# Nanobody design against an archaeal HTH arsR-type domain-containing protein

Target, an HTH arsR-type domain-containing protein from Archaea (possibly a single domain of it): MDQESIFIEVFGNNPVMKVLDFLITYQSYDYPLTEIAKNSEVSYSTLQTFWNNLEKNKIVIKTRRIGKSDMYKLNTTNPAVKQLIKLDWNLIKGTELESAI

Starting nanobody, numbered sequentially along the chain: QVQLQESGGGLVQAGGSLRLSCAASGRISGIFAVGWYRQAPGKEREFVATINWGEYSLYADSVKGRFTISRDNAKNTVYLQMNSLKPEDTAVYYCAAGLRKYSSRLSSAESYDYWGQGTQVTVSS

The two are predicted to dock like this:
């Protein structure tokens, strides 16, 4: 596979989009920042440059604390986030045209 | 490691219903989607339906309106409710789990990393 997802193909292979792609893909679970960075293939230091903006604008939320780690996930109650998730799904559906075209 | 355990297959008359179950265990926090494929004798494996762990599902045109895929996240189980069954639905049904959205086609078998052993569904006329 020479591409990771339609979301990245459309919006670009950059740190913010890679993190959003991960969070949308695994929206049912929460993760510590170290795991978000690792699974998004973004350095922890790079993640920290924009994480506060995502939290401030309620795109992500802290769910709980486990040991020394705060856990985060996509804030799916935010209408803007709901539209982002729907947009990703519509892009996925666009690749699944089962017609003869 | 993800393990998938299928159940619910069997013999049913045309027009009848069956519900297939796919229980997922192991490292399930990394599952993006769980889907169903089927393969009839002498035919290639064909996509039936898939559901992500969010709220969205996708169906093959041949089963739309008759089959419903759903999930129970508490039990880590995905269901395929098959109504109005036809003889052409006869096949071995496979449950499959995809870990990543690294493929742009969820209907492609290559998007799924783990597969169950299959359960036979036979629809008699």
């Amino acid at each position: 596979m020479d591409q990771e997802s339609i979301f990245i193909e459309v919006f670009g292979n950059n740190p913010v989009m890679k993190v959003l792609d991960f969070l949308i893909t695994y929206q049912s679970y929460d993760y510590p920042l170290t795991e978000i960075a690792k699974n998004s293939e973004v350095s922890y230091s790079t993640l920290q440059t924009f994480w506060n903006n995502l939290e401030k604008n309620k795109i992500v939320i802290k769910t709980r604390r486990i040991g020394k780690s705060d856990m985060y996930k996509l804030n799916t109650t935010n209408p803007a986030v709901k539209q982002l998730i729907k947009l990703d799904w519509n892009l996925i559906k666009g690749t699944e045209l089962e017609s003869a075209i | 490691q993800v393990q998938l355990q299928e159940s619910g297959g069997g013999l049913v008359q045309a027009g009848g219903s069956l519900r297939l179950s796919c229980a997922a265990s192991g490292r399930i926090s990394g599952i993006f989607a769980v889907g169903w494929y089927r393969q009839a004798p002498g035919k290639e494996r064909e996509f039936v339906a898939t559901i992500n762990w969010g709220e969205y599902s996708l169906y093959a045109d041949s089963v739309k309106g008759r089959f419903t895929i759903s999930r129970d996240n508490a039990k880590n189980t995905v269901y395929l409710q098959m109504n109005s069954l036809k003889p052409e639905d006869t096949a071995v049904y496979y449950c499959a789990a995809g870990l990543r959205k690294y493929s742009s086609r969820l209907s492609s078998a290559e998007s799924y990393d783990y597969w169950g052993q299959g359960t036979q569904v036979t629809v008699s006329s």

All structures and binding outcomes here were computed, not measured.

1. The first round made the swap N52L in CDR2 of the starting design, where N52 only grazed target W89. For this binder, N52L was predicted to help binding. L52 packed against W89, and the neighbouring binder W53 gained packing on target I24 and hydrogen bonds to the backbone of target I24 and T25, although binder L106 lost its contact with W89. A nonpolar side chain probably suited the tryptophan ring better than an amide did. The variant became the template, the best design so far and the base for further swaps.

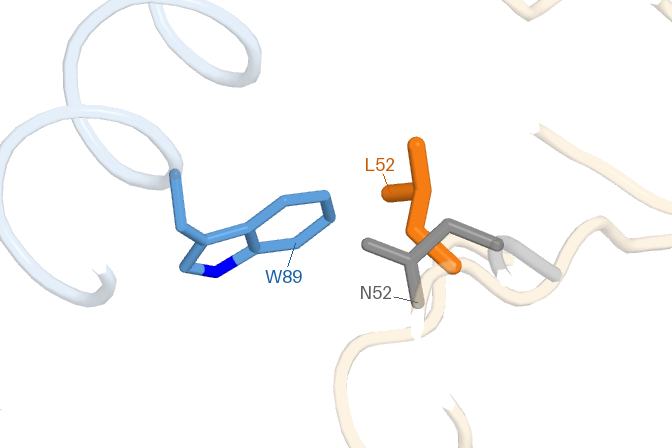
N52L beside target W89, with the old side chain in gray, the new one in orange and the target in blue. Only one of the repeated predictions is pictured each time, with dashes for its possible hydrogen bonds; the description keeps to bonds found in a majority of the models.

2. L58Y replaced a CDR2 leucine that lay against target W89 and E96. The modelled grip of the L58Y variant on the target neither tightened nor loosened. Y58 had the same partners, suggesting that the ring and hydroxyl added little to what leucine already supplied. The template kept L58.

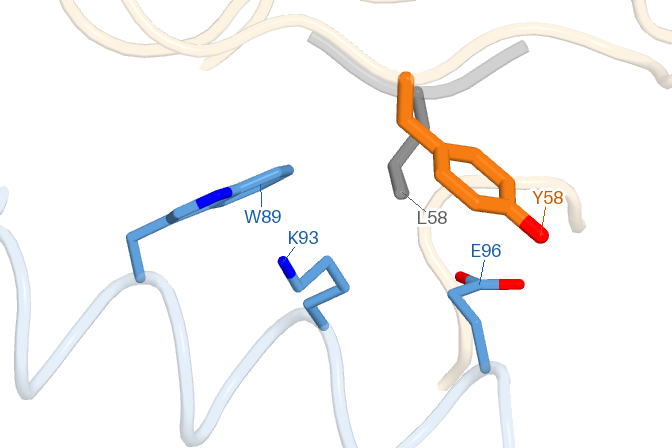
L58Y with target W89, K93 and E96.

3. This round combined I28W/G30M/S103N. In CDR1, I28 made a backbone hydrogen bond to target Y29 and G30 brushed target Y26, while S103 in CDR3 bonded backbone to backbone with target E4. Put simply, the swaps were predicted to leave the binder sticking about as before. W28 packed on target Y29, M30 on target Y26 and Y31, and N103 on target Q3. The new packing may have merely offset the lost hydrogen bonds, and none of the swaps was kept.

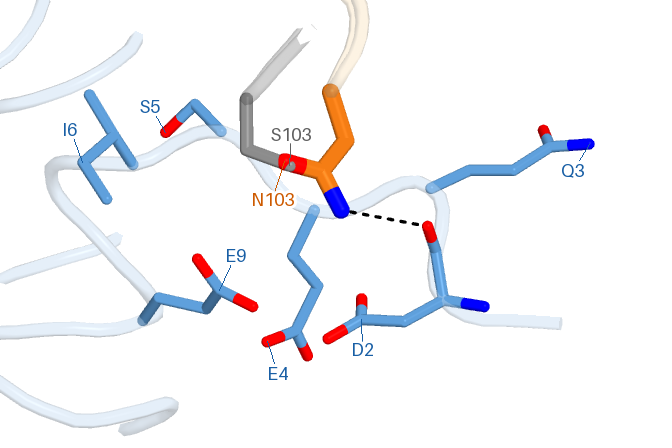
S103N with nearby target residues, including Q3, E4 and S5.

4. Y56L/R105K/L106N altered CDR2 and CDR3 together. Binder Y56 rested on target I85 and W89, and binder R105 on target T95 and E96, while binder L106 touched target I92 and hydrogen-bonded through its backbone to E96. The predicted consequence was that binding worsened greatly. The variant could not be placed reliably on the target, so its contacts were unknown. Less nonpolar cover for the target helix was a plausible cause, but no single swap could be blamed. The template was unchanged.

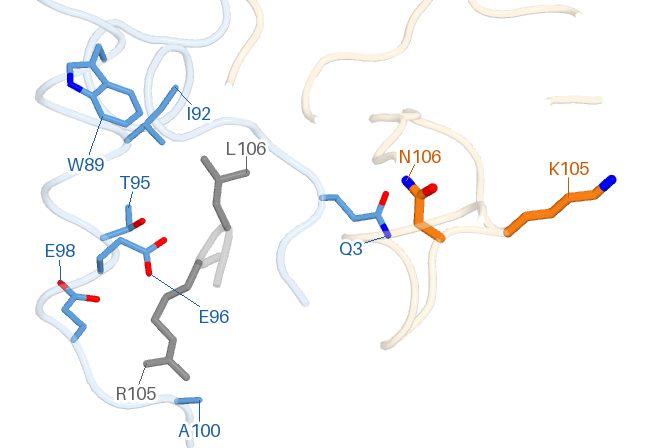
R105K/L106N laid onto the template's pose, with target residues including W89, I92, T95 and E96.

5. F32R/S103I/L106K changed binder F32, which sat against target T25, along with S103, backbone-bonded to target E4, and L106, in contact with target I92 and E96. Of the two, the template and this variant, the better predicted binder was the template, by a wide margin. No trustworthy bound arrangement emerged. Putting positive charges at two hydrophobic contact positions may have been costly, though their effects could not be separated from that of S103I. The swaps were dropped.

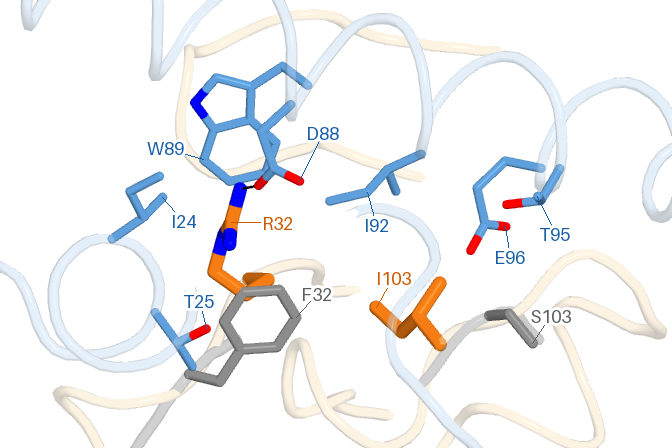
F32R/S103I with target residues including I24, T25, D88 and I92.

6. I28T replaced the CDR1 isoleucine whose backbone bonded to target Y29. For this binder, the swap was computed to be roughly binding-neutral. T28 had no lasting contact with the target, while binder S104 picked up a hydrogen bond to target Q3. Either the bond to Y29 mattered little or the new one made up for it. The template retained I28.

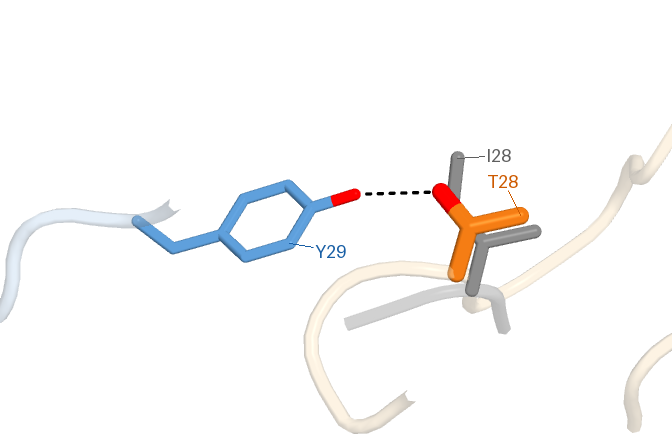
I28T beside target Y29.

7. S104N changed a CDR3 serine that only skimmed target T95. The variant's predicted grip on the target stayed about the same. N104 was just as marginally in touch with T95, so the longer polar side chain apparently found no useful partner. It was not carried forward.

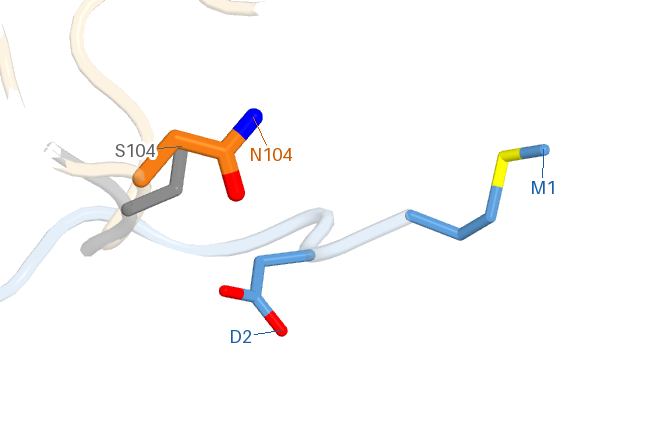
S104N with target M1 and D2.

8. S57F put an aromatic ring at a CDR2 position where serine had made only faint contact with target W89. Put simply, the binder was expected to stick much as it had before. F57 also did no more than graze W89. Unlike position 52, this position seemed poorly placed to bring a hydrophobic group onto the ring, and the template kept S57.

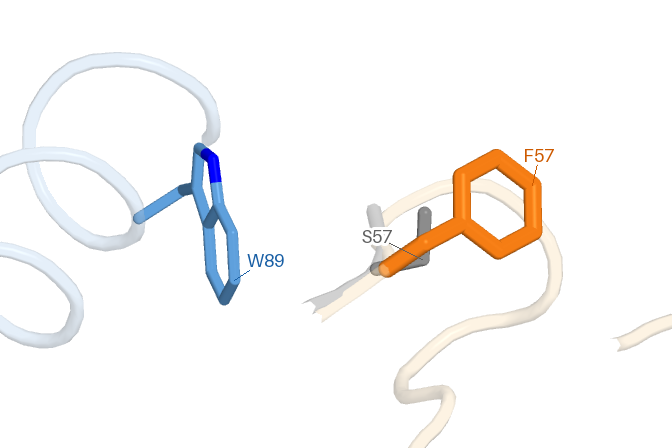
S57F beside target W89.

9. S104T returned to the binder serine at the fringe of target T95. The computed result of this swap was that binding held. T104 lightly brushed target Q3 and T95. Together with round 7, this suggested that the position accepted small polar residues without contributing much. The template stayed as it was.

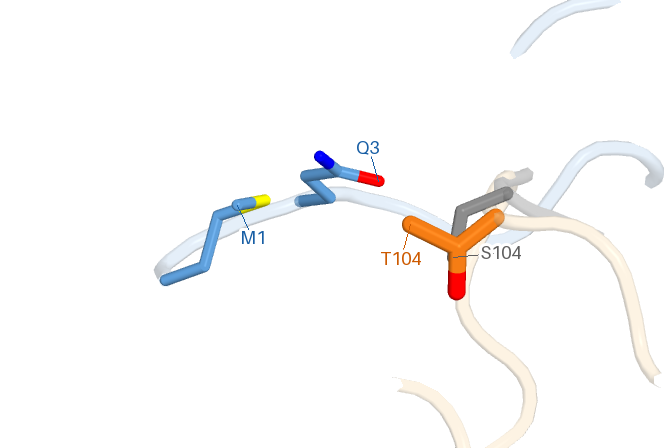
S104T with target M1 and Q3.

10. F32Y/S107H/E110I involved binder F32, packed against target T25; binder S107, hydrogen-bonded to target E96 through both backbone and side chain; and binder E110, which had no stable target contact. Between the template and the variant, the template was predicted to bind better. The variant's position on the target was too uncertain to assign contacts. Histidine may have disrupted the short-range bonding to E96, or the added hydroxyl at position 32 may have fitted poorly, but the round isolated none of its swaps. All were set aside.

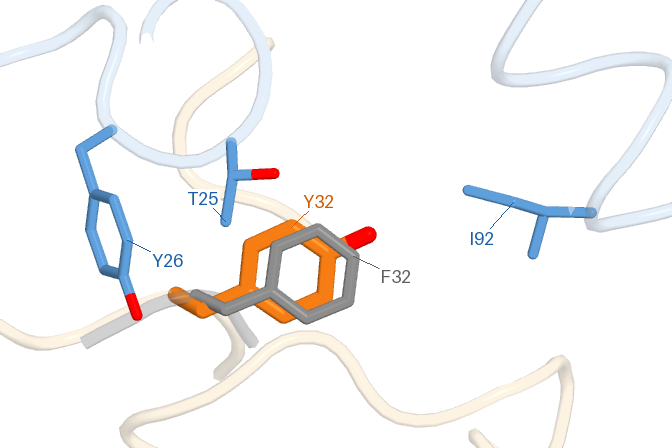
F32Y with target T25, Y26 and I92.

11. In G30R/K101R/Y102S, the outgoing G30 had brushed target Y26 and the outgoing Y102 had leaned on target Q3. Binder K101 had formed salt bridges with target D21 and D88, hydrogen-bonded to target T25, and packed on target S5, T25 and I92. For this binder, the combination was predicted to help binding. R101 kept the salt bridges, the T25 bond and the S5 contact, and added a bond to the D21 backbone, but no longer packed on T25 or I92. R30 only grazed target Y26 and N39, as S102 did target Q3, E4 and S5. Arginine's broad guanidinium group may have suited the acidic site better, although the gain could not be assigned to any one swap. This variant became the template.

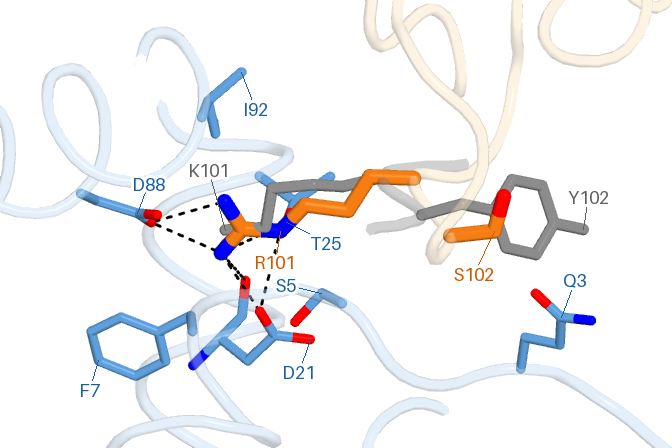
K101R/Y102S with target residues including Q3, S5, D21, T25 and D88.

12. S29P/S57T/R105A touched all three CDRs. Binder S29 lay against target Y29, binder S57 was at the edge of target W89, and binder R105 bonded to the backbone of target T95 while packing on target E96. The modelled grip of the variant loosened sharply, and no dependable complex was obtained. Alanine would lack the reach of R105, and proline could have distorted CDR1, so either was a possible cause. S57T seemed a less likely one, given the tolerance seen in round 8. The template was retained.

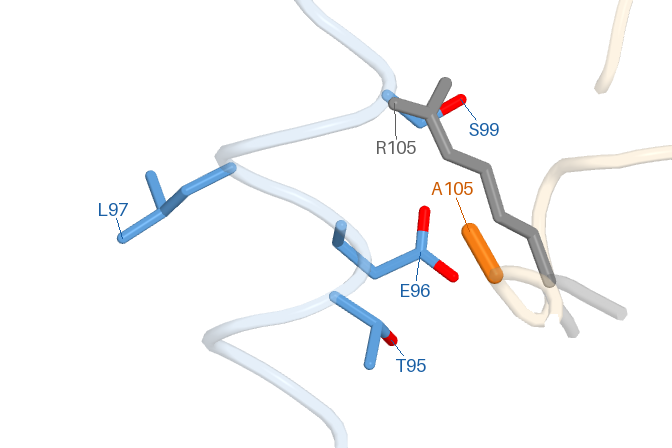
R105A with target T95, E96, L97 and S99.

13. L52V shortened the CDR2 side chain that packed on target W89. Put simply, the swap left the binder sticking about as tightly in the prediction. V52 still packed on W89, consistent with a preference for nonpolar contact there, with some freedom in size. L52 remained in the template.

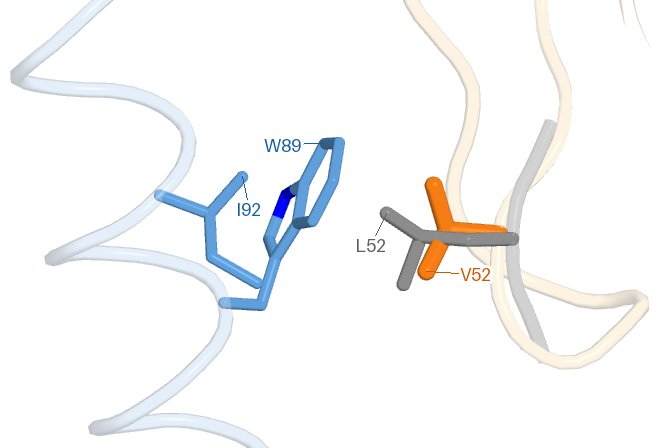
L52V with target W89 and I92.

14. R101T replaced the CDR3 arginine that formed salt bridges with target D21 and D88, hydrogen-bonded to target T25 and the D21 backbone, and touched target S5. The predicted consequence of this lone swap was far worse binding. The variant had no convincing placement on the target. Threonine is short and uncharged, so it presumably could not reach or pair with the aspartates as both lysine and arginine had. The template kept R101.

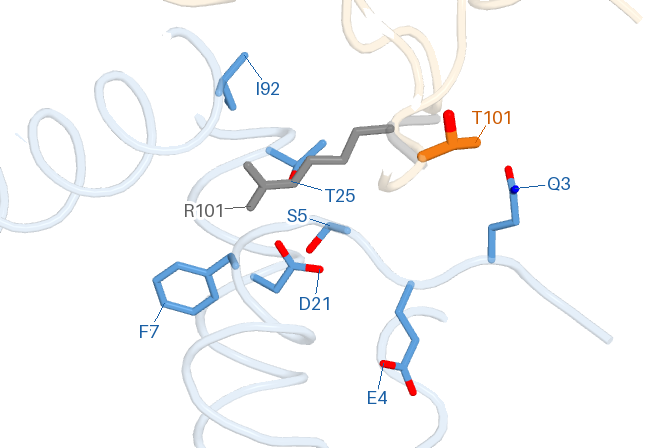
R101T with target residues including S5, D21, T25 and I92.

15. L99T changed a CDR3 leucine that hydrogen-bonded through its backbone to target Y26. Of the two, the template and the L99T variant, the better predicted binder was the variant, by a large margin. T99 made the same backbone bond and nothing new, so the contacts did not explain the gain. An effect on the shape of CDR3 was possible but not shown. The variant became the template.

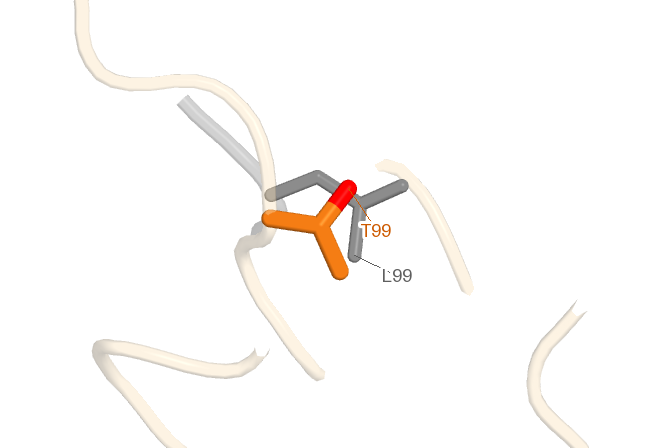
L99T, with no target residue near enough to be drawn.

16. F32T replaced the CDR1 ring that rested on target T25. For this binder, the swap was predicted to hinder binding severely. T32 still packed on T25 and also reached target Y26, and binder L106 regained contact with target W89. However, binder W53 came off target I92, and binder L58 came off W89. The phenyl ring may have braced the surrounding hydrophobic contacts, an idea compatible with the poorer predictions for the combinations containing F32R and F32Y. F32 stayed in the template.

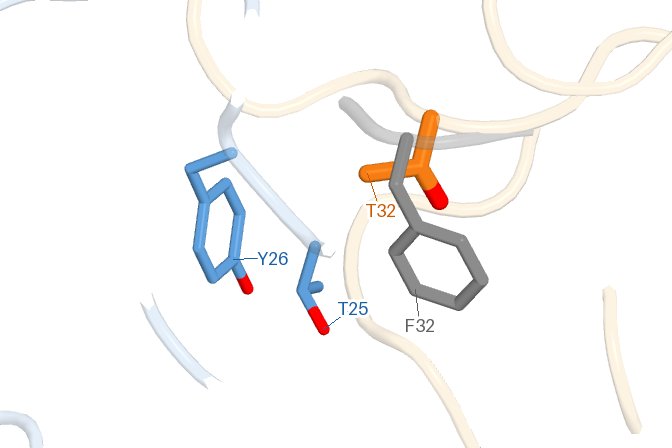
F32T with target T25 and Y26.

17. S103G removed a CDR3 side chain that, in this template, hydrogen-bonded to and packed against target Q3. The computed grip of the variant neither tightened nor loosened appreciably. G103 bonded backbone to backbone with Q3, which probably stood in for the side-chain contact. The swap was not adopted.

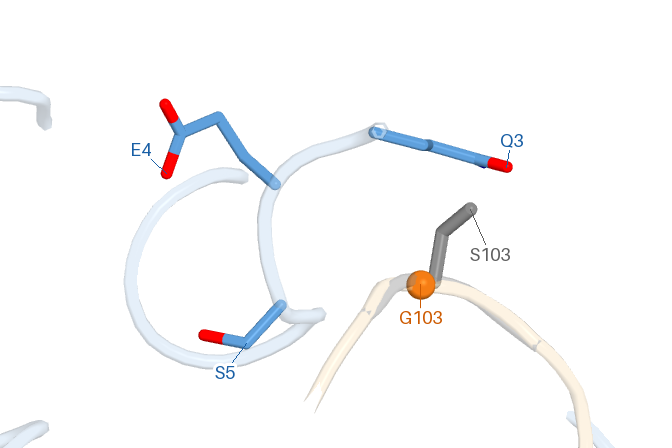
S103G with target Q3, E4 and S5.

18. I28T/S103G/S107T changed binder I28, by then only skimming target Y29, together with S103, in contact with target Q3, and S107, bonded through backbone and side chain to target E96. Put simply, the variant was predicted to stick about as well as the template. T28 had no persistent contact, and G103 made backbone bonds with target Q3 and E4. T107 kept a side-chain bond to E96 and packed against it but lost the backbone bond, while binder W53 lost its packing on target I92. Retaining a small hydroxyl residue at position 107 may have preserved what mattered there. The template was unchanged.

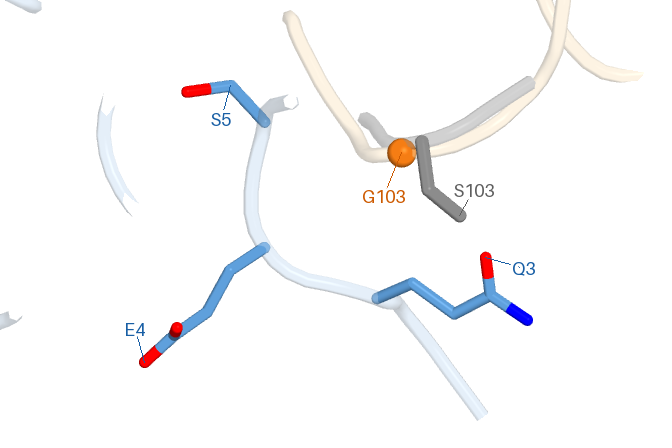
S103G in the I28T/S103G/S107T variant, with target Q3, E4 and S5.

The best design overall was the template from round 15, which carried G30R/N52L/L99T/K101R/Y102S. It was predicted to bind far better than the starting nanobody, with a confidently modelled interface.

Final sequence: QVQLQESGGGLVQAGGSLRLSCAASGRISRIFAVGWYRQAPGKEREFVATILWGEYSLYADSVKGRFTISRDNAKNTVYLQMNSLKPEDTAVYYCAAGTRRSSSRLSSAESYDYWGQGTQVTVSS

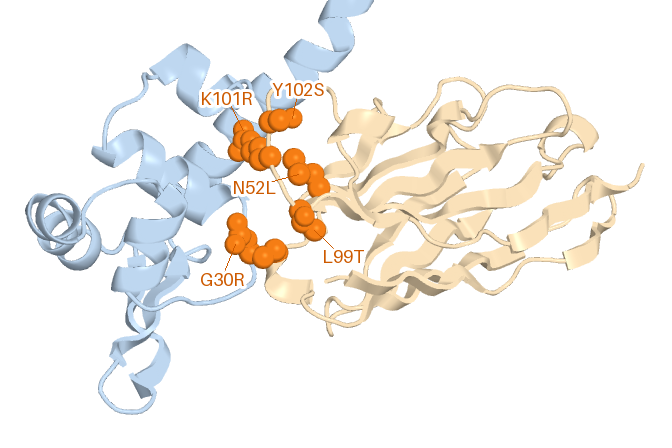
The whole final complex, with the target in pale blue, the binder in pale orange and the side chains that differ from the start as orange spheres.

Against this target, the predictions favored a long, positively charged side chain at binder position 101, pairing with target D21 and D88 and bonding to target T25. They also favored a hydrophobic face: binder L52, Y56 and L58 around target W89, binder F32 on target T25, and binder W53, never itself swapped, spanning target I24, T25, Q27, I85, D88 and I92. Valine served about as well at position 52, as did tyrosine at 58.

Binder R105, L106 and S107 lined the target helix at I92, T95 and E96. The predictions were consistent with keeping arginine, a hydrophobic residue and a small hydroxyl residue there, though these positions were only changed in combinations. Threonine was strongly favored over leucine at binder position 99, for reasons the contacts did not reveal. In the final model, binder R30 packed on target Y26 and bonded to target N39, but its own contribution was never isolated.

The predictions argued most directly against replacing binder F32 or R101 with a small polar residue such as threonine. They also disfavored combinations that replaced binder R105, made L106 polar or charged, or paired F32Y with S107H and E110I. Nothing tried at binder positions 28, 57, 103 or 104 brought a predicted gain.